User: What chemical problem does this site pose for a binder?

Advisor: The target, a PilT-like protein from Deinococcus gobiensis, presents a mostly helical surface where leucines, isoleucines and alanines lie among serines, glutamines and glutamates. A binder has to cover the greasy groups while leaving the polar ones with partners or water. The structures and outcomes discussed here are all model predictions, untested by experiment.

User: The target sequence is: MCARNIISLQDLNIEQDVRLMFDTNVWMFLIGPQIPEDRAEVHDYSQLLSDLLQRSIKIFCSDIIISELINQHIKFNLSRYKSTVDKRASPKEYRRSQNFIDDIQGILAALEIIKMETIILPTMLDNAKLENMFLDMQTGNNDFNDLIIAQTCLENNIKIVTHDYDYHGYDLDIVTVNQRLLYRPQV

The starting design, a 67-residue minibinder, is: MNEKFSIKKQIMLLILEAKIGGKGEDKKEILEGAKKLKEKVSDENKLANVLAEKAIKKLEEEIKKEK

Computed backbone of the complex, before any changes:
Amino acid sequence: MCARNIISLQDLNIEQDVRLMFDTNVWMFLIGPQIPEDRAEVHDYSQLLSDLLQRSIKIFCSDIIISELINQHIKFNLSRYKSTVDKRASPKEYRRSQNFIDDIQGILAALEIIKMETIILPTMLDNAKLENMFLDMQTGNNDFNDLIIAQTCLENNIKIVTHDYDYHGYDLDIVTVNQRLLYRPQV
Amino acid sequence: MNEKFSIKKQIMLLILEAKIGGKGEDKKEILEGAKKLKEKVSDENKLANVLAEKAIKKLEEEIKKEK
Repeated sequence: MCARNIISLQDLNIEQDVRLMFDTNVWMFLIGPQIPEDRAEVHDYSQLLSDLLQRSIKIFCSDIIISELINQHIKFNLSRYKSTVDKRASPKEYRRSQNFIDDIQGILAALEIIKMETIILPTMLDNAKLENMFLDMQTGNNDFNDLIIAQTCLENNIKIVTHDYDYHGYDLDIVTVNQRLLYRPQV
Repeated sequence: MNEKFSIKKQIMLLILEAKIGGKGEDKKEILEGAKKLKEKVSDENKLANVLAEKAIKKLEEEIKKEK
């Protein structure tokens, strides 16, 4: 199984009917707890988001992506707390700290942007979809969450915006600036 | 609003405050803060500018609804 089309972000024609979803890593580049602003790809994805917002074009988001985004924020924040405050802190001790109170505001702010600027699609699974996904997982090459995201994009005629090379292995239309994706050998 | 955060994060936090803030007078104070923050944003930081514009517009609309 492999990507249907891989196009450069620079070649994307942004019309009012464009249907895009950002993967979790792209959201982390844009509204995450620590944005690596020195990376060129962050500027490219930031420009895309600003263009979409300026034109009032809604982005699609998935409940799976929201869950992953929240979990990645929490994981980063706990790791930072351990490295800067208390190397031996338990998650419970972290949750009682002033750092947690401040950190959770960042997660809530990121969620407000998603609520404001995206159409949130629920995951709709049935037995037939699950059977096909389990068959794909038996190859050992696919992650279950990514299979759900790929199915959601397929059903809704949505292109995924991603920097993750691993998405080449899924039945997806991909928009990216990742050179490994753009110049991968075609079969 | 804590100035040790990036300008983009400060704008995101202002959007959150507008959503959970109190009635009209709190929102007017948040609106003035958003306008002042937008004045500090470099023209080259397009995402932060667009986010600030959307926050300001939403606050103005909500203040009008409250009278």

What happens if the binder's Val50 goes to Pro and Glu53 to Asp?

Advisor: The pair is predicted to be very harmful. Val50, in the binder's third helix, rests against the target's Leu53 and Gln54, while Glu53 has no lasting contact. The mutant cannot be placed reliably on the target. Proline lacks the backbone NH that a helix needs, which makes it the likelier cause.

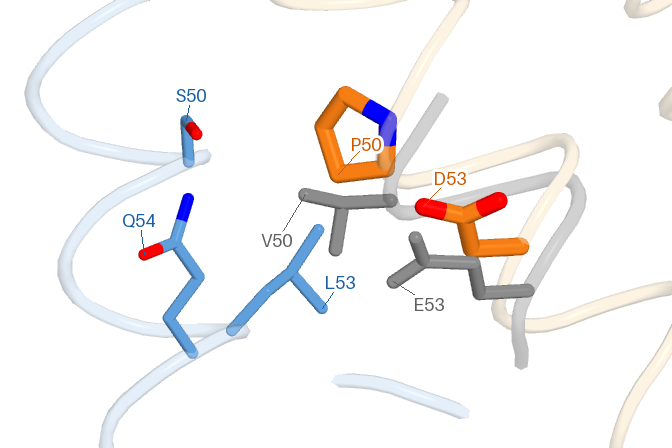
Val50 to Pro and Glu53 to Asp near the target's Ser50, Leu53 and Gln54, with old side chains gray, new ones orange and target residues blue. Only one of the repeated predictions is pictured each time, with dashes for its possible hydrogen bonds; the description keeps to bonds found in a majority of the models.

User: What about Met12 to Arg with Leu47 to Pro?

Advisor: These too are predicted to be very harmful, leaving the binding mode uncertain. Met12, in the first helix, lies on the target's nonpolar Ile31, Ala109, Ala110 and Ile113. Leu47, in the third, covers the target's Ser46, Leu49 and Ser50. Either a buried charge or a disrupted helix could explain the result.

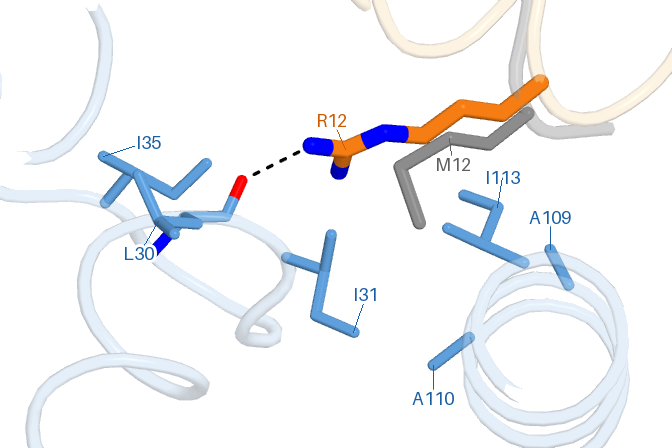
Met12 to Arg beside the target's Ile31, Ala109, Ala110 and Ile113.

User: And Met12 to Val, Leu16 to Phe, Lys46 to Gln and Glu53 to Thr?

Advisor: The set is predicted to be harmful, and no dependable complex emerges. Leu16 in the first helix meets the target's Gln105, Leu108 and Ala109, whereas Lys46 only grazes its Gln47 and Ser50. Valine may be too short to replace methionine and phenylalanine too bulky to replace leucine, but their effects cannot be separated.

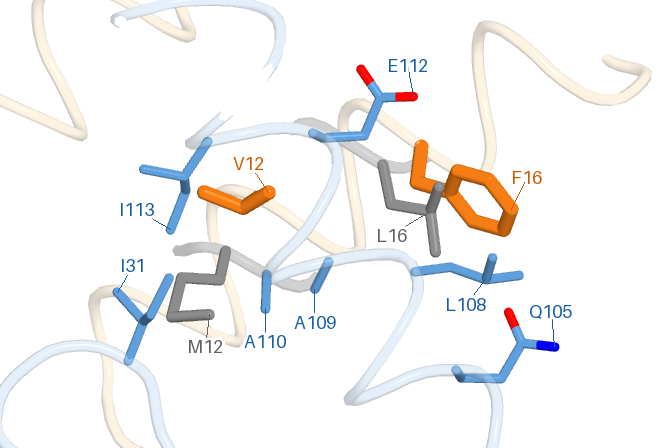
Met12 to Val and Leu16 to Phe near the target's Ile31, Leu108, Ala109 and Ile113.

User: How about Leu13 to Ile, Ile15 to Val, Leu51 to Ile and Lys54 to Ser?

Advisor: Together they are predicted to be strongly harmful, with no clear docking position. In the starting design, Leu13 touches the target's Gln105, Ile15 its Met116, and Leu51 its Leu53 and Ile113. Lys54 forms a salt bridge with the target's Glu117, which serine cannot do. Even the mild-looking swaps alter branching or reach and could loosen the fit.

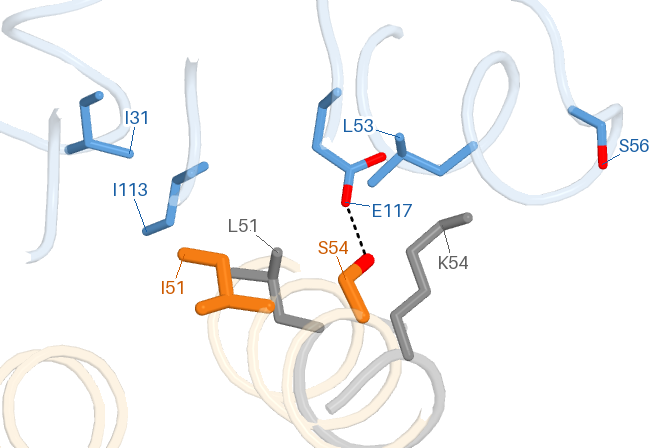
Lys54 to Ser and Leu51 to Ile near the target's Leu53, Ile113 and Glu117.

User: Suppose Lys46 goes to Arg and Leu51 to Tyr.

Advisor: That is predicted to be very harmful, and the model settles on no arrangement. Arginine keeps the charge at a peripheral position. Tyrosine brings a hydroxyl toward the target's Leu53 and Ile113, neither of whose side chains can hydrogen-bond to it, so it is the more plausible cause.

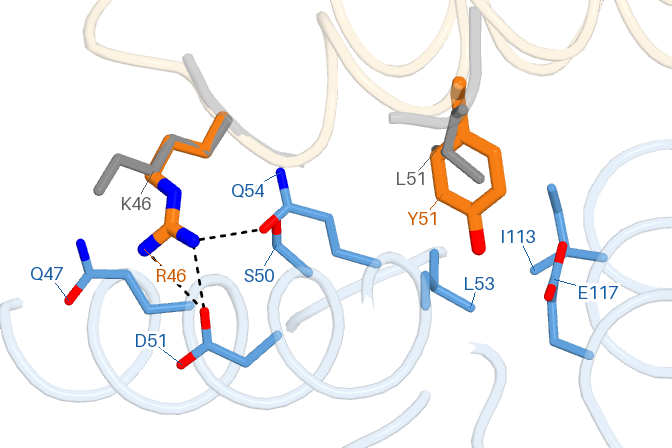
Leu51 to Tyr and Lys46 to Arg near the target's Gln47, Ser50, Leu53 and Ile113.

User: What do Lys8 to Asn, Met12 to Phe, Leu47 to Phe and Glu53 to Lys do?

Advisor: They are predicted to be harmful, and the placement is again unreliable. Lys8, in the first helix, hydrogen-bonds to the backbone of the target's Leu30, a reach asparagine may lack. The two rigid rings may also fit poorly where methionine and leucine sat.

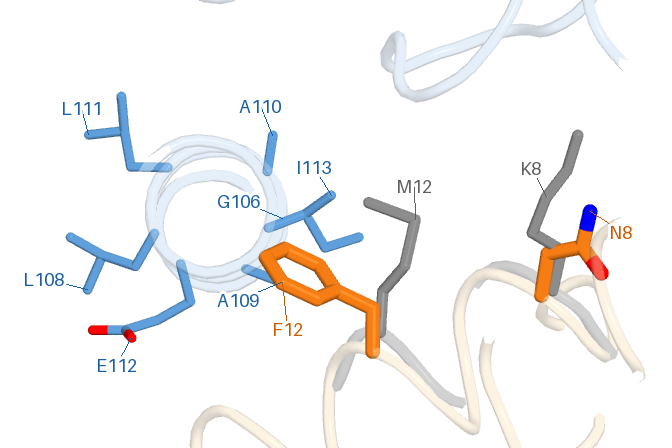
Met12 to Phe and Lys8 to Asn, overlaid on the earlier design's pose, with the target's Ala109, Ala110 and Ile113.

User: And Lys19 to Ala with Lys54 to Arg?

Advisor: This pair is predicted to be very helpful, and it replaces the start as the best design so far. Ala19 still touches the target's Glu112, as the lysine did. Arg54 keeps the contact with the target's Leu53 and the salt bridge to Glu117, and adds a hydrogen bond to the Leu53 backbone, despite a nearby positive charge on the target's Lys58. Its broad guanidinium group can serve several acceptors at once, which may explain the gain, though Ala19 could contribute.

Elsewhere, the binder's Lys8 gains a salt bridge to the target's Glu37. The binder's Lys46 gains one to the target's Asp51 and settles against Ser50.

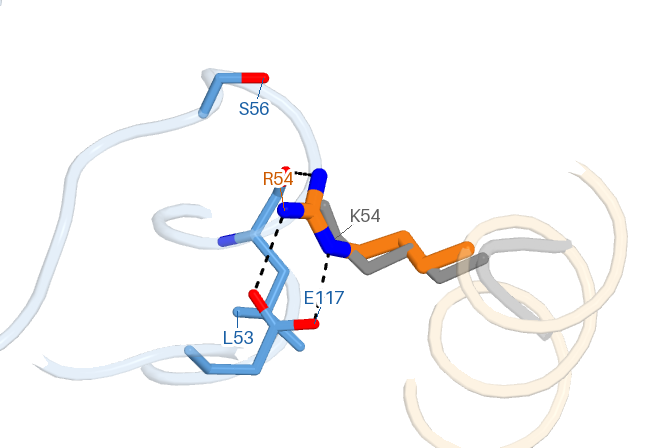
Lys54 to Arg with the target's Leu53, Ser56 and Glu117.

User: From that design, what about Met12 to Arg, Leu16 to Asp, Lys46 to Ser and Leu47 to Ala?

Advisor: The combination is predicted to be severely harmful and yields no trustworthy complex. Two nonpolar contact residues become charged, Leu47 loses most of its side chain, and serine cannot keep Lys46's salt bridge. Any of these could matter.

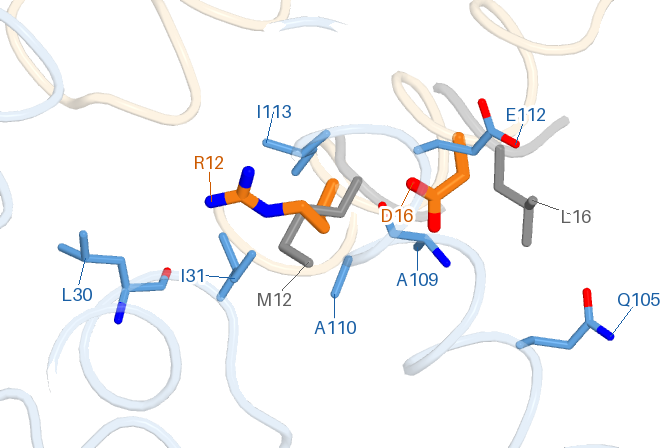
Met12 to Arg and Leu16 to Asp, overlaid on the earlier design's pose, near the target's Ile31, Gln105, Ala109 and Ile113.

User: What about Lys35 to Arg and Leu51 to Phe?

Advisor: These are predicted to be helpful, and the best design so far now carries both. Position 35, in the second helix, has no stable target contact either way. Leu51 was touching only the target's Ile113, whereas Phe51 also reaches Ile31, Leu49 and Leu53. The ring probably fills this hydrophobic patch better, without the hydroxyl that tyrosine brought. The gain comes even though the binder's Lys46 loses its Asp51 salt bridge and its fit against the target's Ser50.

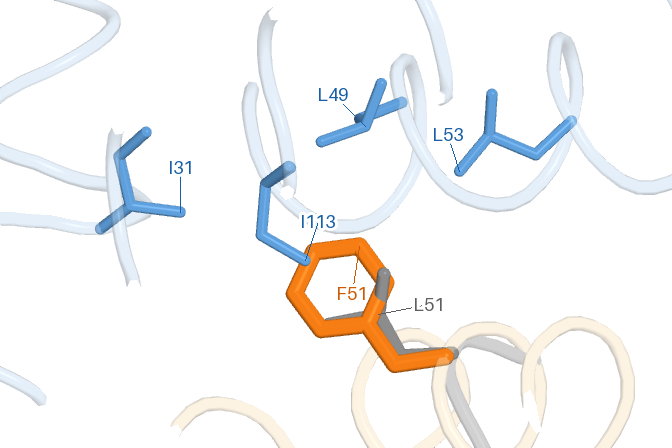
Leu51 to Phe among the target's Ile31, Leu49, Leu53 and Ile113.

User: Then Met12 to Ile, Leu13 to Val, Ala19 to Lys and Arg54 to Met?

Advisor: Against the Phe51 design, they are predicted to be very harmful, with no well-defined pose. Methionine at 54 can offer neither the salt bridge nor the hydrogen bond of arginine. Isoleucine and valine branch close to the backbone, which may disturb how the first helix lies on the target.

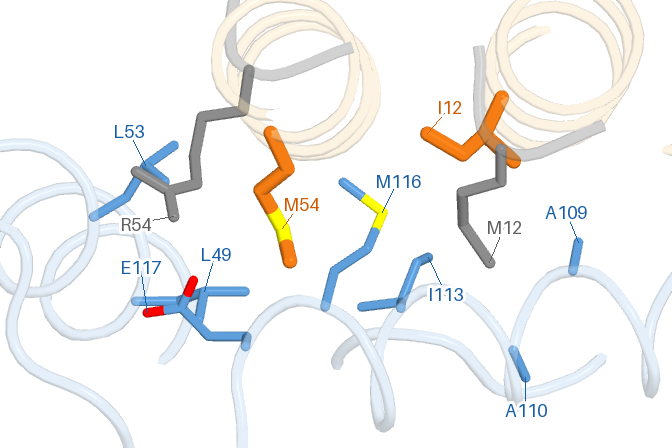
Arg54 to Met and Met12 to Ile near the target's Leu53, Ala109, Ile113 and Glu117.

User: And Leu47 to Gly with Arg54 to Lys?

Advisor: This is also predicted to be very harmful, and the docking becomes uncertain. Glycine removes the side chain covering the target's Ser46, Leu49 and Ser50 and tends to destabilize helices. Lysine did reach the target's Glu117 in the starting design, so glycine is the stronger suspect.

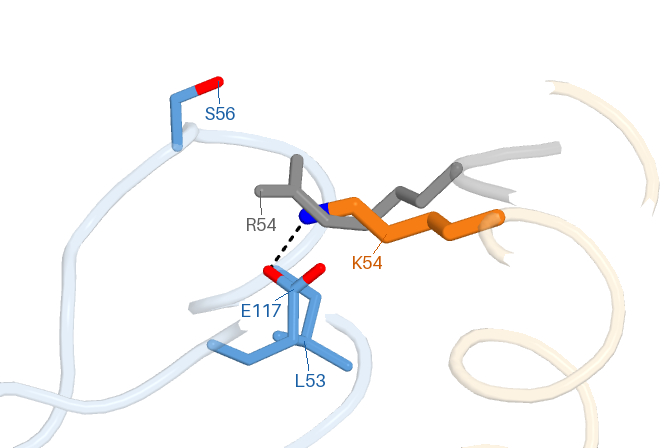
Arg54 to Lys beside the target's Leu53, Ser56 and Glu117.

User: How do Leu16 to Phe and Ala19 to Asn fare?

Advisor: They are predicted to be strongly harmful. Phe16 keeps Leu16's contacts with the target's Leu108 and Glu112 but loses Gln105 and Ala109, suggesting that the ring sits less snugly. Asn19 adds a hydrogen bond to Glu112, and the binder's Lys46 regains its salt bridge, so extra polar contacts do not guarantee a better design.

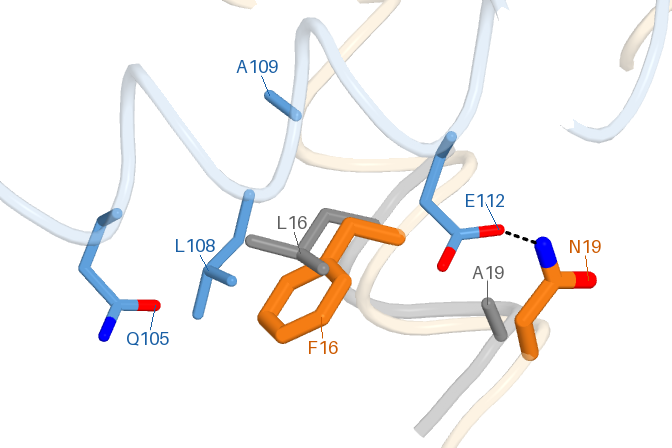
Leu16 to Phe and Ala19 to Asn with the target's Gln105, Leu108, Ala109 and Glu112.

User: What about Met12 to Ile with Arg54 to Tyr?

Advisor: That pairing is predicted to be very harmful, and no convincing complex forms in the model. Tyrosine has no positive charge for the target's Glu117, and isoleucine lacks methionine's reach toward the patch around Ile31 and Ile113.

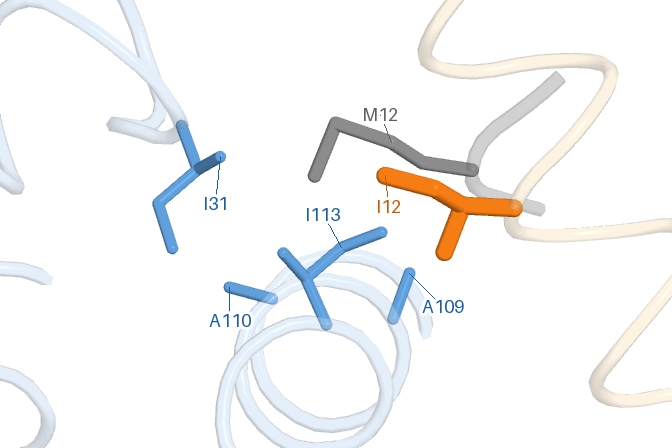
Met12 to Ile, overlaid on the earlier design's pose, with the target's Ile31, Ala109, Ala110 and Ile113.

User: And Met12 to Leu with Arg54 to Asn?

Advisor: Again the change is predicted to be very harmful, with the binder's position unresolved. Asparagine can hydrogen-bond, but it is neutral and probably too short to link the target's Leu53 backbone and Glu117. Leucine's share of the loss is unclear.

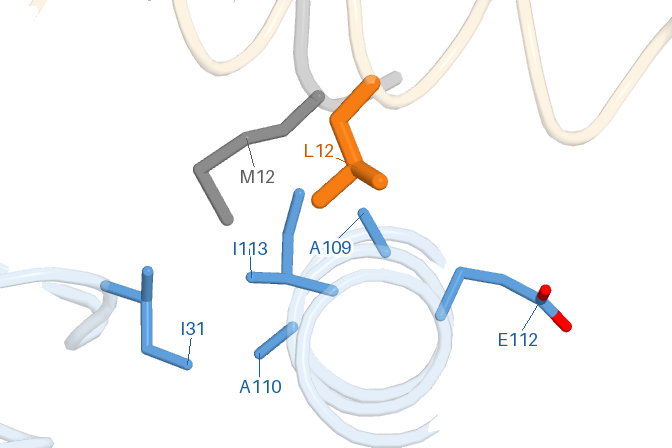
Met12 to Leu, overlaid on the earlier design's pose, near the target's Ile31, Ala109, Ala110 and Ile113.

User: What happens with Met12 to Phe and Leu13 to Met?

Advisor: The two are predicted to be very harmful. Met13 still meets the target's Gln105, but Phe12 holds only Ile31 and Ile113, losing Ala109 and Ala110. The binder's Arg54 picks up the target's Met116, while Lys8 loses its backbone hydrogen bond, Leu16 leaves Glu112 and Phe51 leaves Leu49. The ring may keep the first helix from sitting close to the alanines.

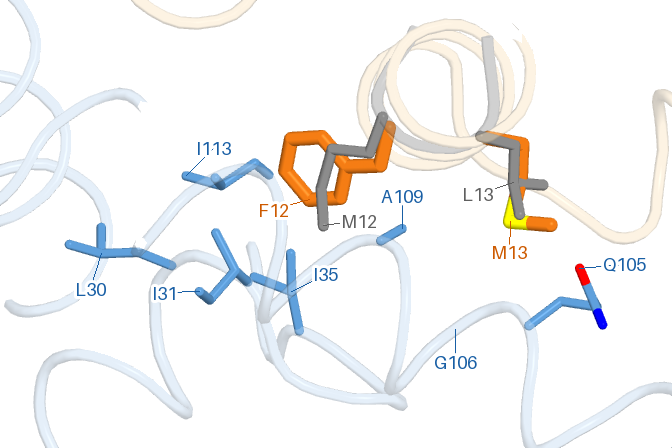
Met12 to Phe and Leu13 to Met near the target's Ile31, Gln105, Ala109 and Ile113.

User: And Met12 to Leu with Leu16 to Gly?

Advisor: This design is predicted to be very harmful as well. Leu12 also loses the target's Ala109 and Ala110, and Gly16 only brushes the surface that leucine covered. The binder seems to shift: its Ile15 and Lys58 find the target's Glu112, and its Ile20 finds Leu108. Meanwhile Lys8 loses its backbone hydrogen bond, and Arg54 fits less closely against Glu117. Methionine's slender, flexible chain may suit position 12 best, although it is never mutated alone.

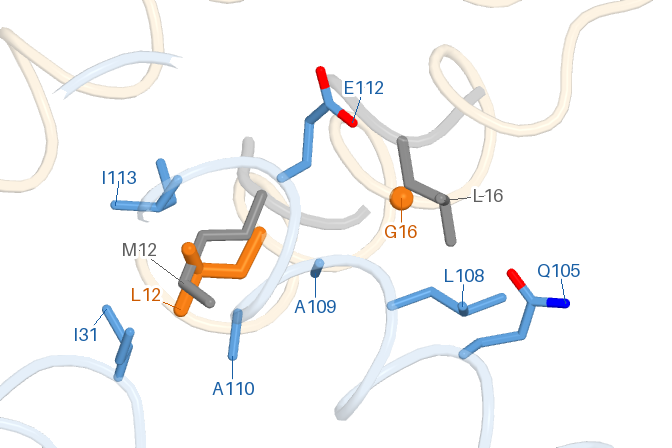
Met12 to Leu and Leu16 to Gly with the target's Ile31, Gln105, Leu108, Ala109 and Ile113.

User: What about Asn2 to Thr, Glu39 to Lys, Glu44 to Gly and Val50 to Thr?

Advisor: The set is predicted to be helpful, and all four are kept. Positions 2 and 44, in loops, and 39, in the second helix, make no lasting target contact before or after. Val50 leaned on the target's Ser50, Leu53 and Gln54. Thr50 stays against Ser50 and Leu53 and hydrogen-bonds to Ser50 and Gln54, while the binder's Leu16 loses touch with Glu112. A valine-shaped residue with a hydroxyl plausibly suits this half-polar spot, though the distant mutations may contribute.

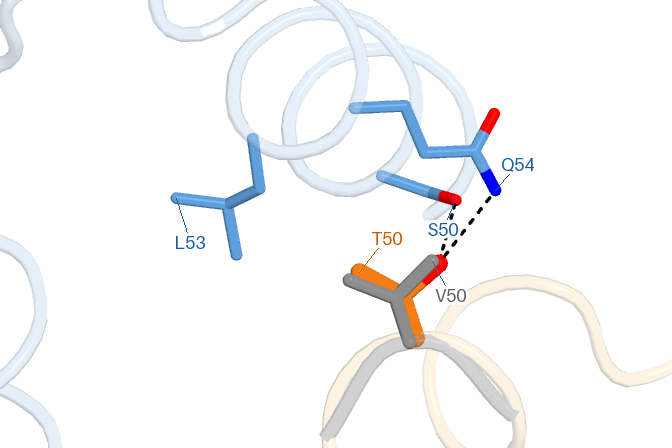
Val50 to Thr with the target's Ser50, Leu53 and Gln54.

User: Which design is best overall?

Advisor: That one, which is predicted to be far better than the start and has a confidently modelled interface. It carries Thr2, Ala19, Arg35, Lys39, Gly44, Thr50, Phe51 and Arg54.

Its sequence is: MTEKFSIKKQIMLLILEAAIGGKGEDKKEILEGARKLKKKVSDGNKLANTFAERAIKKLEEEIKKEK

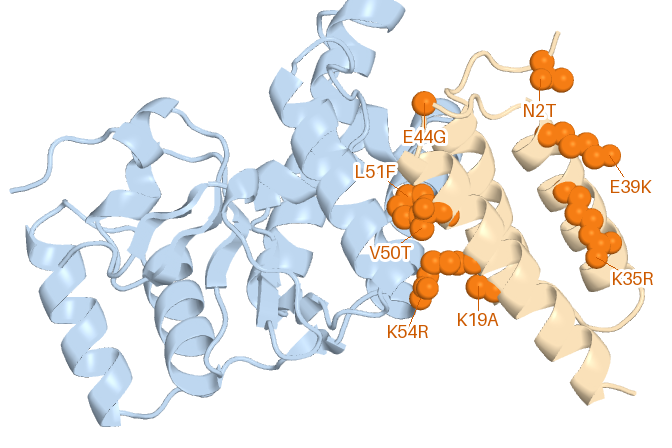
The whole final complex, with the target pale blue, the binder pale orange and side chains that differ from the start as orange spheres.

User: So what does this target want from a binder?

Advisor: The predictions favor a nonpolar core presented by the binder's first and third helices. Met12 spans the target's Ile31, Ala109, Ala110 and Ile113, and Phe51 covers its Ile31, Leu49, Leu53 and Ile113. Leucines at binder positions 13, 16 and 47, with Ile15, extend that surface.

Around the core, they favor polar groups matched to specific partners: Arg54 for the target's Glu117 and Leu53 backbone, Lys8 for its Glu37 and Leu30 backbone, and Thr50 for its Ser50 and Gln54. A small alanine is enough at binder position 19.

They disfavor proline or glycine at helical contact positions, charges or hydroxyls in the core, replacements for Met12, an aromatic ring at 16 and neutral residues at 54. Because every mutation comes with others, each of these preferences remains an inference.